Fitting an antibody to a helical face of ZapA

A helical surface that mixes exposed hydrocarbon with amides and acids poses a chemical problem: a binder has to cover the nonpolar patches without stranding polar groups that lose their water. Here the surface belonged to the cell division protein ZapA from Thermonema, and the binder was an antibody Fv. All structures and binding changes below were predicted by computation, not observed in experiments.

Target sequence: MSQKLPITLRIAERSYPMEVDLEDEARLRAVGKQINQQLKHYKDVYGVTDSQDLLAIYAVDCSMEKESLKEALDTYEDLFLSKINSLEEIIDLTLQRSENLIR

Starting antibody: VH: EVQLVESGGGLVKPGGSLRLSCAASGFDFEFYDMHWVRQAPGKGLEWVSSIRGFYGTIYYADSVKGRFTISRDNSGNSLFLQMNSLRVEDTAVYYCARADHFPFLPNGPPPLDNWGQGTLVTVSS VL: QSVLTQTPSASGTPGQRVTISCSGSRSIIGSNSIYWFQQFPGAAPQLLIYRDNKRPSGVPARFSGSKSDTSASLAISGLRSEDEAHYYCAAMKGYSPIFVFGGGTKVTVL

Modelled complex:
């Protein structure tokens, strides 16, 4: 059973009332704060002032980072499988040597 | 006003470890990508590693993967490079440099616009 | 071997135009932004040209950049004695903050 809390999330110059699960409230407020901090950085450094442009830049940046993280995850999976295969080869060689010694 | 100051270089034997630091000031550190670039004596520049601002996504050159670890402390405005299993070919001056978070915007600041003065790492028996 | 290839040296007399080349594959040069750095002896590199042909504030207009699909060029018009330095091209690989540097060109002012 989830409890719902009414909150208002402010992004850029607009307020977004919503109902959220209690367990998600703190994370969602932190995400809202982080979004606004990033938009302020785009204003200060890139000179972008239009809210639609700021949100579009954020959406592209976030999407590209998601793709980068997905690629990194695939690389870790490949490295992990490679280590498992190397250990398997060591075990097989050890067993083969033991078999040869018995014979 | 923008300042980057590296430290932690020194003499170390092959197989040893060092931790480099870069102290940043004069800008909103947590939003900038940070880079390590090295230069072996008498040689050219070689990119080593970077860490994105905001998201913190990490990238390494193939020559250092698995041996070096980049990290940042945004509250302390500091960048780090932990270097393990050092080799003679890692001997270089190590620079830290900053870059904008989204470098493709036509009116954004240039990437790698500010560099530290470098710290020397010597790996020798 | 560097993915970006530069001639190791170039020279000219004061007032001359000197051009430095940076060669690479279409996927490295044609598809990416090219950057140029100036490095004086004993100093850190300094950004000279970014996004192929843009100058940061404070860089004189006599420095200009251009590129094609497989080659990038830095031109120094009106060469001066203070331009004697090493010059490096670099590419940022796609959207990721990964740079590849050329081997460098030493410019000598005769």
């Amino acid at each position: 059973m989830s409890q719902k809390l009414p909150i208002t999330l402010r992004i850029a110059e607009r307020s977004y009332p919503m109902e959220v699960d209690l367990e998600d409230e703190a994370r969602l407020r932190a995400v809202g704060k982080q979004i606004n901090q990033q938009l302020k950085h785009y204003k200060d450094v890139y000179g972008v002032t239009d809210s639609q442009d700021l949100l579009a830049i954020y959406a592209v940046d976030c999407s590209m980072e998601k793709e980068s993280l997905k690629e990194a995850l695939d690389t870790y999976e490949d490295l992990f499988l490679s280590k498992i295969n190397s250990l398997e080869e060591i075990i097989d060689l050890t067993l083969q040597r033991s078999e040869n010694l018995i014979r | 006003e923008v300042q980057l100051v590296e430290s932690g270089g020194g003499l170390v034997k092959p197989g040893g470890s060092l931790r480099l630091s870069c102290a940043a000031s004069g800008f909103d550190f947590e939003f900038y990508d940070m880079h390590w670039v090295r230069q072996a004596p008498g040689k050219g520049l070689e990119w080593v590693s970077s860490i994105r601002g905001f998201y913190g996504t990490i990238y390494y050159a193939d020559s250092v993967k698995g041996r070096f670890t980049i990290s940042r402390d945004n509250s302390g405005n500091s960048l780090f490079l932990q270097m393990n299993s050092l080799r003679v070919e890692d001997t270089a001056v190590y620079y830290c440099a900053r870059a904008d978070h989204f470098p493709f915007l036509p009116n954004g600041p240039p990437p790698l616009d500010n560099w530290g003065q470098g710290t020397l790492v010597t790996v020798s028996s | 071997q560097s993915v970006l290839t530069q001639t190791p040296s170039a020279s000219g007399t004061p007032g001359q135009r000197v051009t430095i080349s940076c060669s690479g594959s279409r996927s490295i040069i044609g598809s990416n932004s090219i950057y140029w750095f100036q490095q004086f002896p004993g100093a850190a590199p300094q950004l000279l040209i970014y996004r192929d042909n843009k100058r940061p504030s404070g860089v004189p207009a006599r420095f200009s950049g251009s590129k094609s699909d497989t080659s990038a060029s830095l031109a120094i018009s009106g060469l001066r004695s203070e331009d004697e330095a090493h010059y490096y091209c670099a590419a940022m690989k796609g959207y990721s903050p990964i740079f590849v540097f050329g081997g460098g060109t030493k410019v000598t002012v005769l």

Numbering runs sequentially along each chain, not by an antibody convention. Each variant was built on and compared with the template, the best design up to that point.

1. Heavy-chain F31->Y and G108->V with light-chain Y95->F ranked lower than the starting design. In that template, F31 (CDR-H1) lay against target Q37, Q38 and H41, G108 (CDR-H3) grazed target Y46, and Y95 (CDR-L3) covered target M64. The variant had no reliable pose, so its contacts could not explain the result.

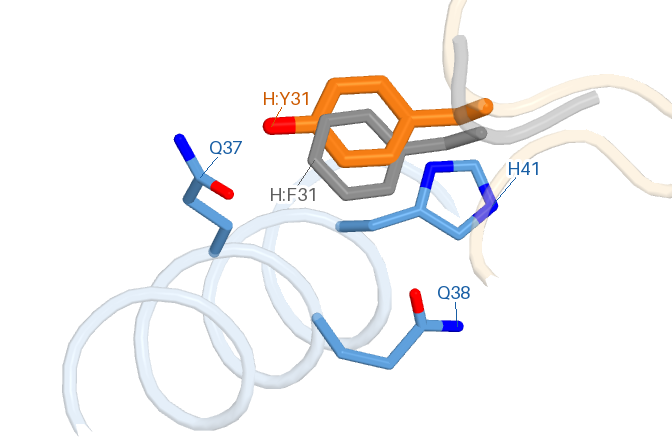
Heavy-chain F31->Y beside target Q37, Q38 and H41, with the old side chain gray, the new one orange and target residues blue. Each close-up shows one of several predicted models, with close polar atoms joined by dashes; the text goes by what most predictions agree on, which may be fewer bonds.

2. Heavy-chain N107->I with light-chain Y95->M was predicted to destabilize the complex. N107, in CDR-H3, had only brushed target Y46. Methionine exchanged the flat ring on target M64 for a flexible chain, a possible cost, but the binding geometry was uncertain.

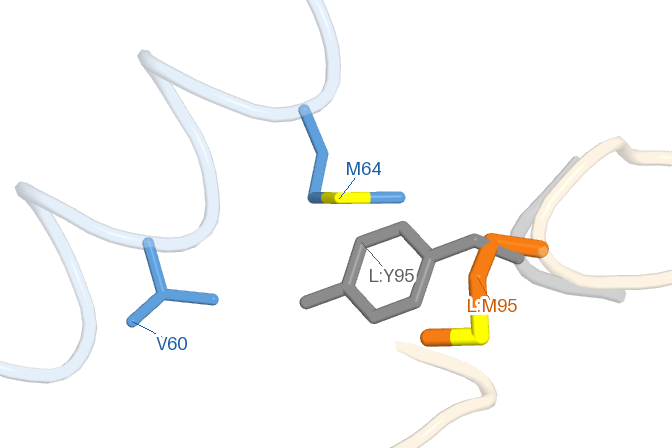
Light-chain Y95->M with target V60 and M64.

3. Pairing heavy-chain F31->L with H101->S also ranked worse. H101, in CDR-H3, had hydrogen-bonded to target D61, which the shorter serine might not reach, and leucine offered target H41 no ring. Without a dependable pose, neither explanation could be checked.

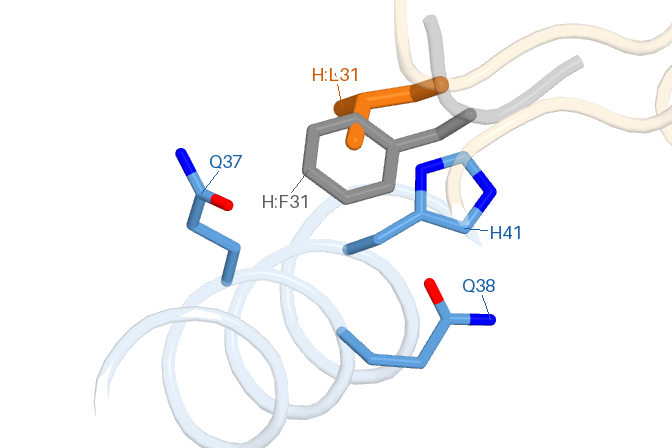
Heavy-chain F31->L with target Q37, Q38 and H41.

4. The CDR-H2 replacements heavy-chain R52->L, F54->D and T57->S ranked lower. R52 had formed salt bridges with target D61 and E65, and F54 had rested on target Q34, Q38 and Y58. T57 had hydrogen-bonded to target E65 and touched L69. No clear pose emerged, though removing a cation and adding an anion plausibly suited this acidic patch poorly.

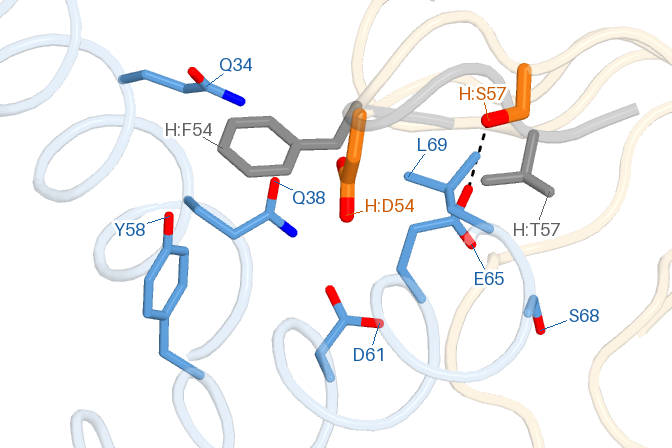
Heavy-chain F54->D and T57->S with target Q34, Q38, Y58, E65 and L69.

5. Heavy-chain F31->M, R52->P and Y55->Q together were predicted to destabilize the complex. Y55, in CDR-H2, had lain across target D61, C62 and E65, hydrogen-bonding to the C62 backbone. The variant gave up two rings and a positive charge, and proline may have distorted the loop, but its placement was unresolved.

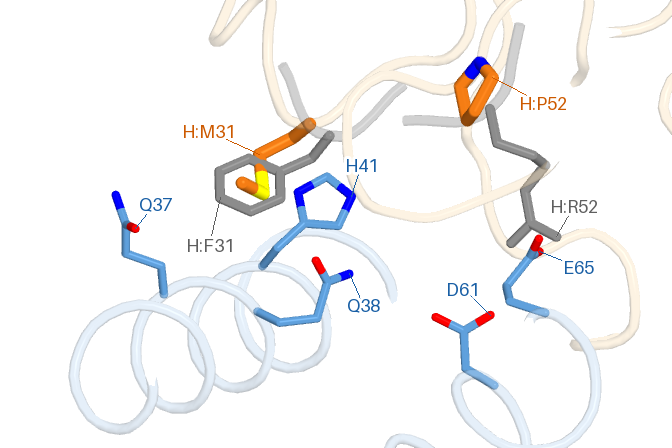
Heavy-chain F31->M and R52->P with target Q37, Q38, H41, D61 and E65.

6. A lower rank followed heavy-chain F31->W and F54->S with light-chain Y95->I. These enlarged the ring beside target H41 and removed those on target Y58 and M64. Poorer shape matching was one possible cause, with no trustworthy pose to confirm it.

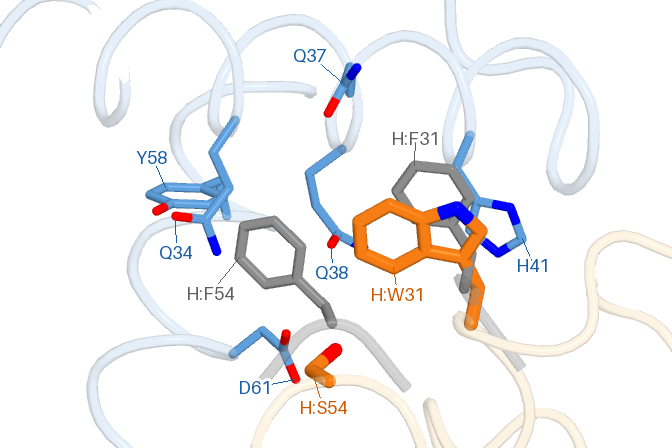
Heavy-chain F31->W and F54->S with target Q34, Q37, Q38, H41 and Y58.

7. Heavy-chain F102->H and L105->R, both in CDR-H3, ranked worse. F102 had nestled against target Y46, I57, V60 and D61, its backbone hydrogen-bonding to Y46, while L105 met target Y46 and I57. The variant could not be placed with confidence, but burying polar or charged groups on this largely hydrophobic patch was probably costly.

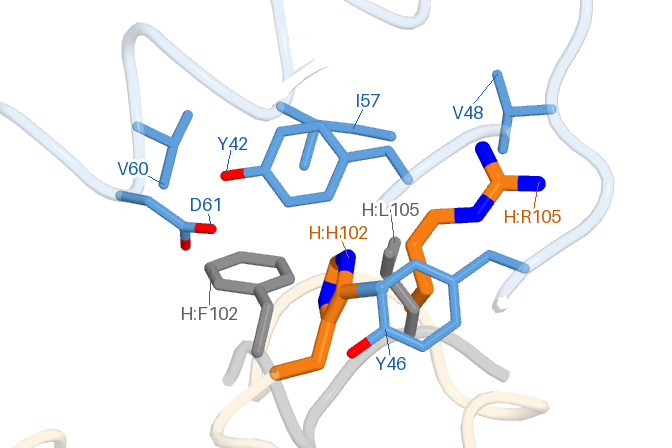
Heavy-chain F102->H and L105->R with target Y46, I57, V60 and D61.

8. Heavy-chain E30->L and H101->L plus light-chain Y95->F ranked below the template. E30, in CDR-H1, had scarcely reached target Q37. Leucine could not reproduce the hydrogen bond from H101 to target D61, and phenylalanine lacked the hydroxyl of Y95. The pose remained too uncertain to distinguish these effects.

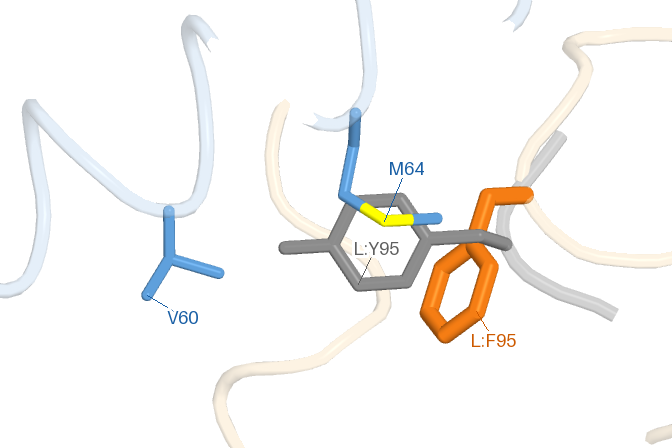
Light-chain Y95->F with target V60 and M64.

9. Heavy-chain F54->L and T57->V with light-chain S96->R ranked about level with the template, which was kept. L54 still touched target Q34 but lost Q38 and Y58. V57 lay against target E65 and L69 without threonine's hydrogen bond, and heavy-chain Y55 lost its bond to the target C62 backbone. In CDR-L3, where S96 had skimmed target S68, R96 formed a salt bridge with target E71, perhaps offsetting those losses.

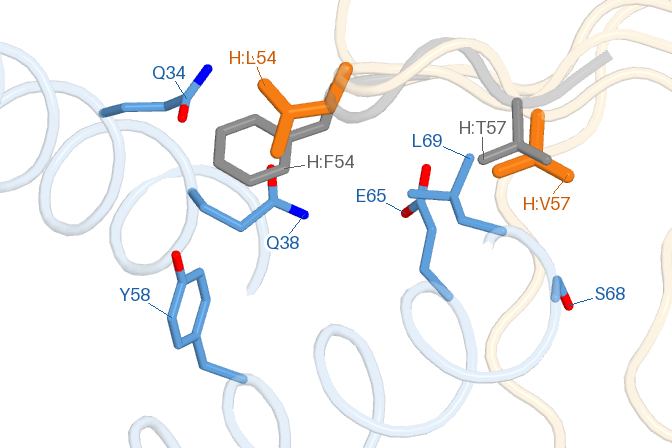
Heavy-chain F54->L and T57->V with target Q34, Q38, Y58, E65 and L69.

10. Heavy-chain F54->Y and L105->F with light-chain S96->F ranked higher and became the template. Y54 kept the old ring contacts and added hydrogen bonds to target Y58 and the Q34 backbone. F105 reached target V48 as well as Y46 and I57, while F96 covered target M64 and S68. Elsewhere in the heavy chain, Y55 gained a hydrogen bond to target D61 and F104 met target I57, although F102 left target V60. Broader packing and a well-placed hydroxyl probably helped, but their contributions were not separated.

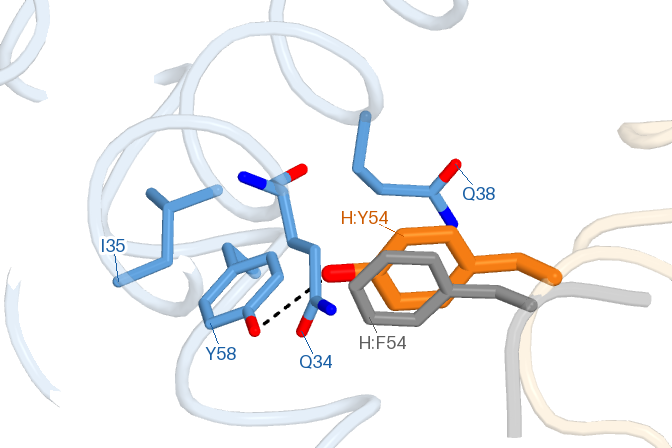
Heavy-chain F54->Y with target Q34, I35, Q38 and Y58.

11. Heavy-chain Y54->E, Y55->R and P109->Y were predicted to destabilize the complex. P109, in CDR-H3, had sat against target V45 and Y46, where tyrosine would need more room. No convincing pose was found, but charged chains may have been poor substitutes for the tyrosines that both packed and hydrogen-bonded around target Y58 and D61.

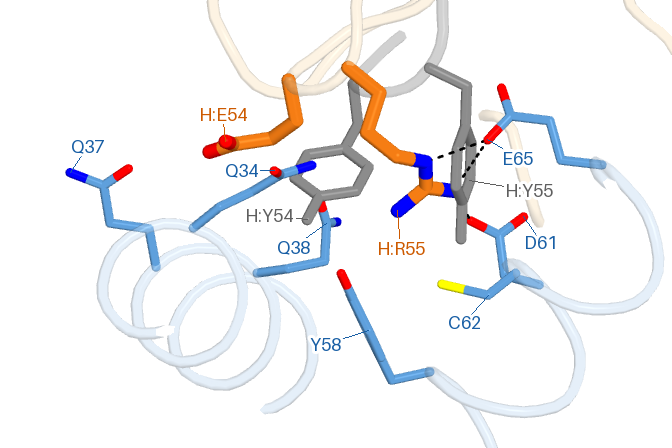
Heavy-chain Y54->E and Y55->R with target Q34, Q38, Y58, D61, C62 and E65.

12. Heavy-chain Y54->R with Y55->D ranked far worse. The same rings were removed, with the charges now reversed. Aspartate at 55 would face target D61 and E65, so repulsion may have compounded the lost packing, although the pose was undetermined.

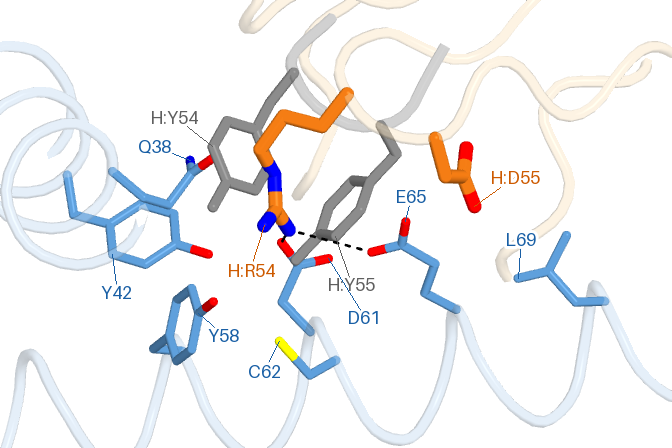
Heavy-chain Y54->R and Y55->D with target Q38, Y58, D61, C62 and E65.

13. A large predicted destabilization came with heavy-chain R52->Q and Y55->L. Glutamine could not form arginine's salt bridges with target D61 and E65, nor leucine tyrosine's side-chain hydrogen bonds to target D61 and C62. The acidic patch may have been left short of partners, though no reliable structure showed this.

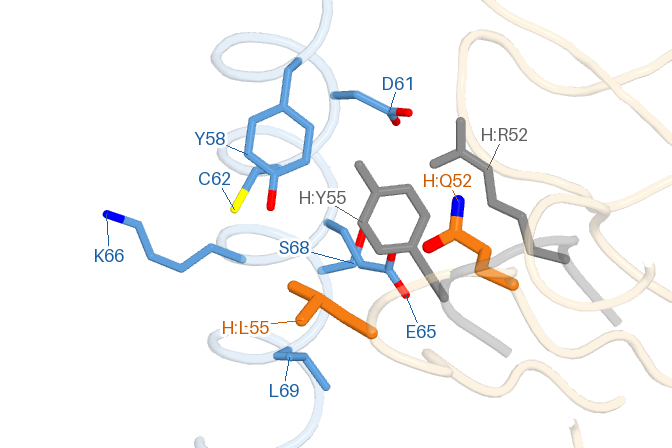
Heavy-chain R52->Q and Y55->L with target Y58, D61, C62 and E65.

14. Heavy-chain F31->L with T57->D ranked lower. L31 retained target Q37 and H41 but lost Q38. Where T57 had hydrogen-bonded to target E65, D57 set one negative charge near another, and heavy-chain Y55 lost its bond to target D61. Repulsion was a likely contributor, though the leucine may also have cost something.

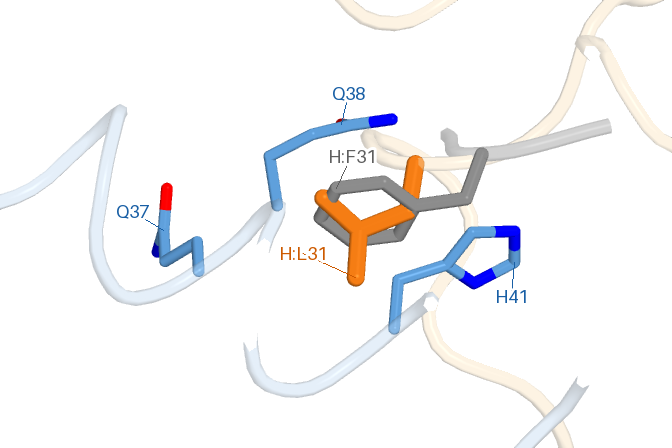
Heavy-chain F31->L with target Q37, Q38 and H41.

15. Heavy-chain Y32->F with light-chain F99->W was predicted to stabilize the complex, and both were carried into the template. F32, in CDR-H1, lay against target H41 as the tyrosine had. Position 99, in CDR-L3, made no lasting target contact with either ring. The contacts therefore did not account for the gain.

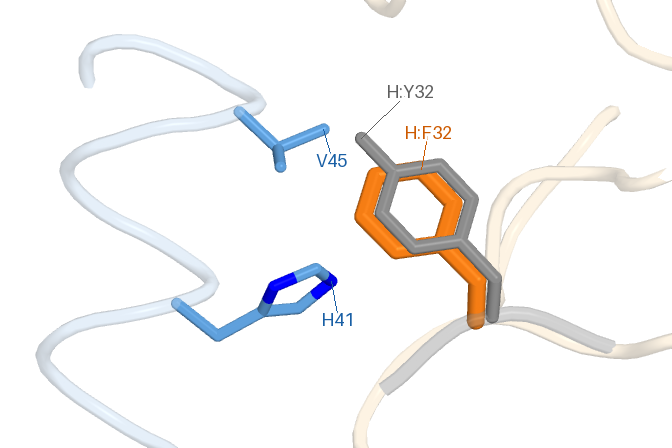
Heavy-chain Y32->F with target H41 and V45.

16. Heavy-chain F31->Y and A99->L with light-chain P56->A ranked better, giving a new template. Y31 stayed against target Q37 and H41 and left Q38, gaining a hydrogen bond to Q37 and another from its own backbone to H41. Positions 99 (CDR-H3) and 56 (CDR-L2) had no steady target contact before or after. Heavy-chain F32 gained target V45 as P109 lost it, and F102 gained target V48 while losing D61. The new hydrogen bonds may have helped, but F31->Y had also appeared in the lower-ranked variant 1, so any benefit could depend on the accompanying residues.

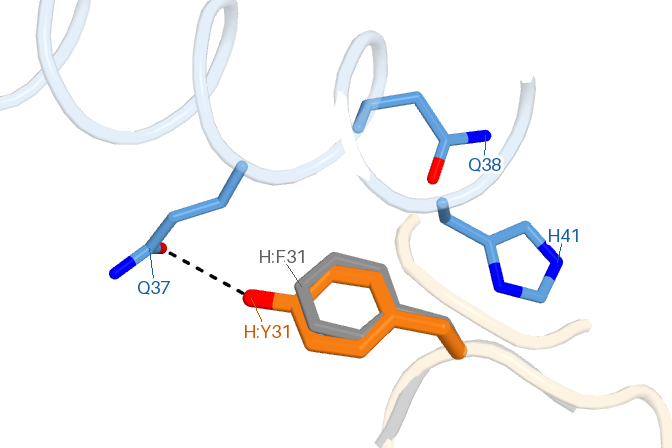
Heavy-chain F31->Y with target Q37, Q38 and H41.

17. Heavy-chain R52->Y, T57->K and H101->M ranked far lower. By then H101 only grazed target Y46, whereas R52 still paired with target D61 and E65, and T57 hydrogen-bonded to E65. No pose was secure, but the result suggested that a lysine nearby could not simply stand in for the arginine.

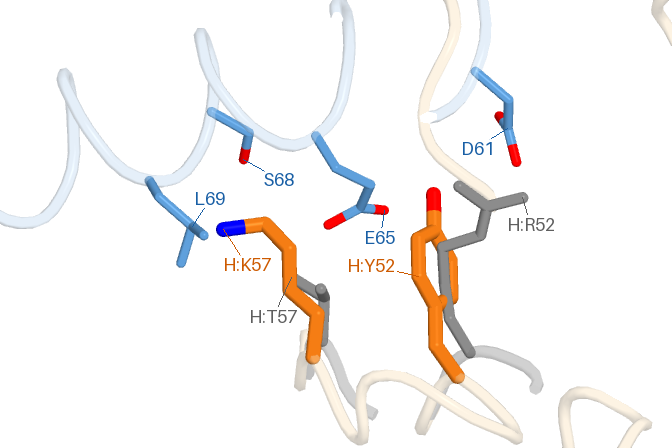
Heavy-chain R52->Y and T57->K, overlaid on the template's pose, with target D61, E65, S68 and L69.

The best design overall was variant 16, which ranked far higher than the start and had a moderately confident predicted interface. It carried heavy-chain F31->Y, Y32->F, F54->Y, A99->L and L105->F, with light-chain P56->A, S96->F and F99->W.

Final antibody: VH: EVQLVESGGGLVKPGGSLRLSCAASGFDFEYFDMHWVRQAPGKGLEWVSSIRGYYGTIYYADSVKGRFTISRDNSGNSLFLQMNSLRVEDTAVYYCARLDHFPFFPNGPPPLDNWGQGTLVTVSS VL: QSVLTQTPSASGTPGQRVTISCSGSRSIIGSNSIYWFQQFPGAAPQLLIYRDNKRASGVPARFSGSKSDTSASLAISGLRSEDEAHYYCAAMKGYFPIWVFGGGTKVTVL

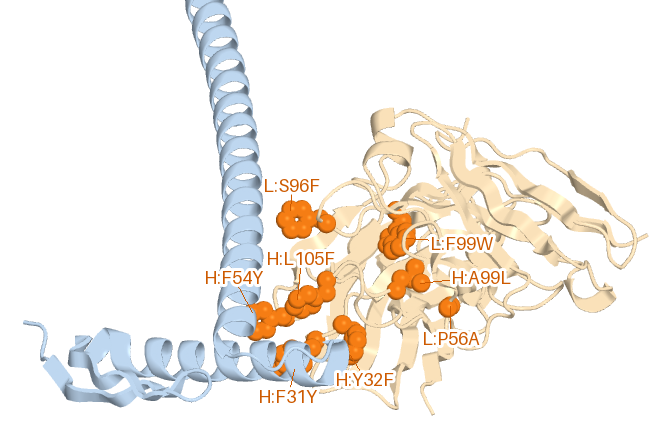
The whole final complex, with the target pale blue, the antibody pale orange and side chains differing from the start as orange spheres.

Because replacements always came in groups, the preferences of this target remained inferences. The predictions favored nonpolar rings on its hydrophobic patches: heavy-chain F102, F104 and F105 over target Y42, Y46, V48, I57 and V60, heavy-chain F32 on target H41 and V45, and light-chain F96 on target M64. Where packing and hydrogen bonding were both available, they favored tyrosine: heavy-chain Y31 at target Q37, Y54 at Q34 and Y58, Y55 at D61 and C62, and light-chain Y95 at target D61 and M64. At the target's acidic pair, D61 and E65, they favored keeping heavy-chain R52, with T57 as a neutral hydrogen-bond donor. They argued against losing that arginine, placing acids beside the pair, trading the CDR-H2 tyrosines for charged chains, or putting polar and charged groups into the hydrophobic contact of CDR-H3.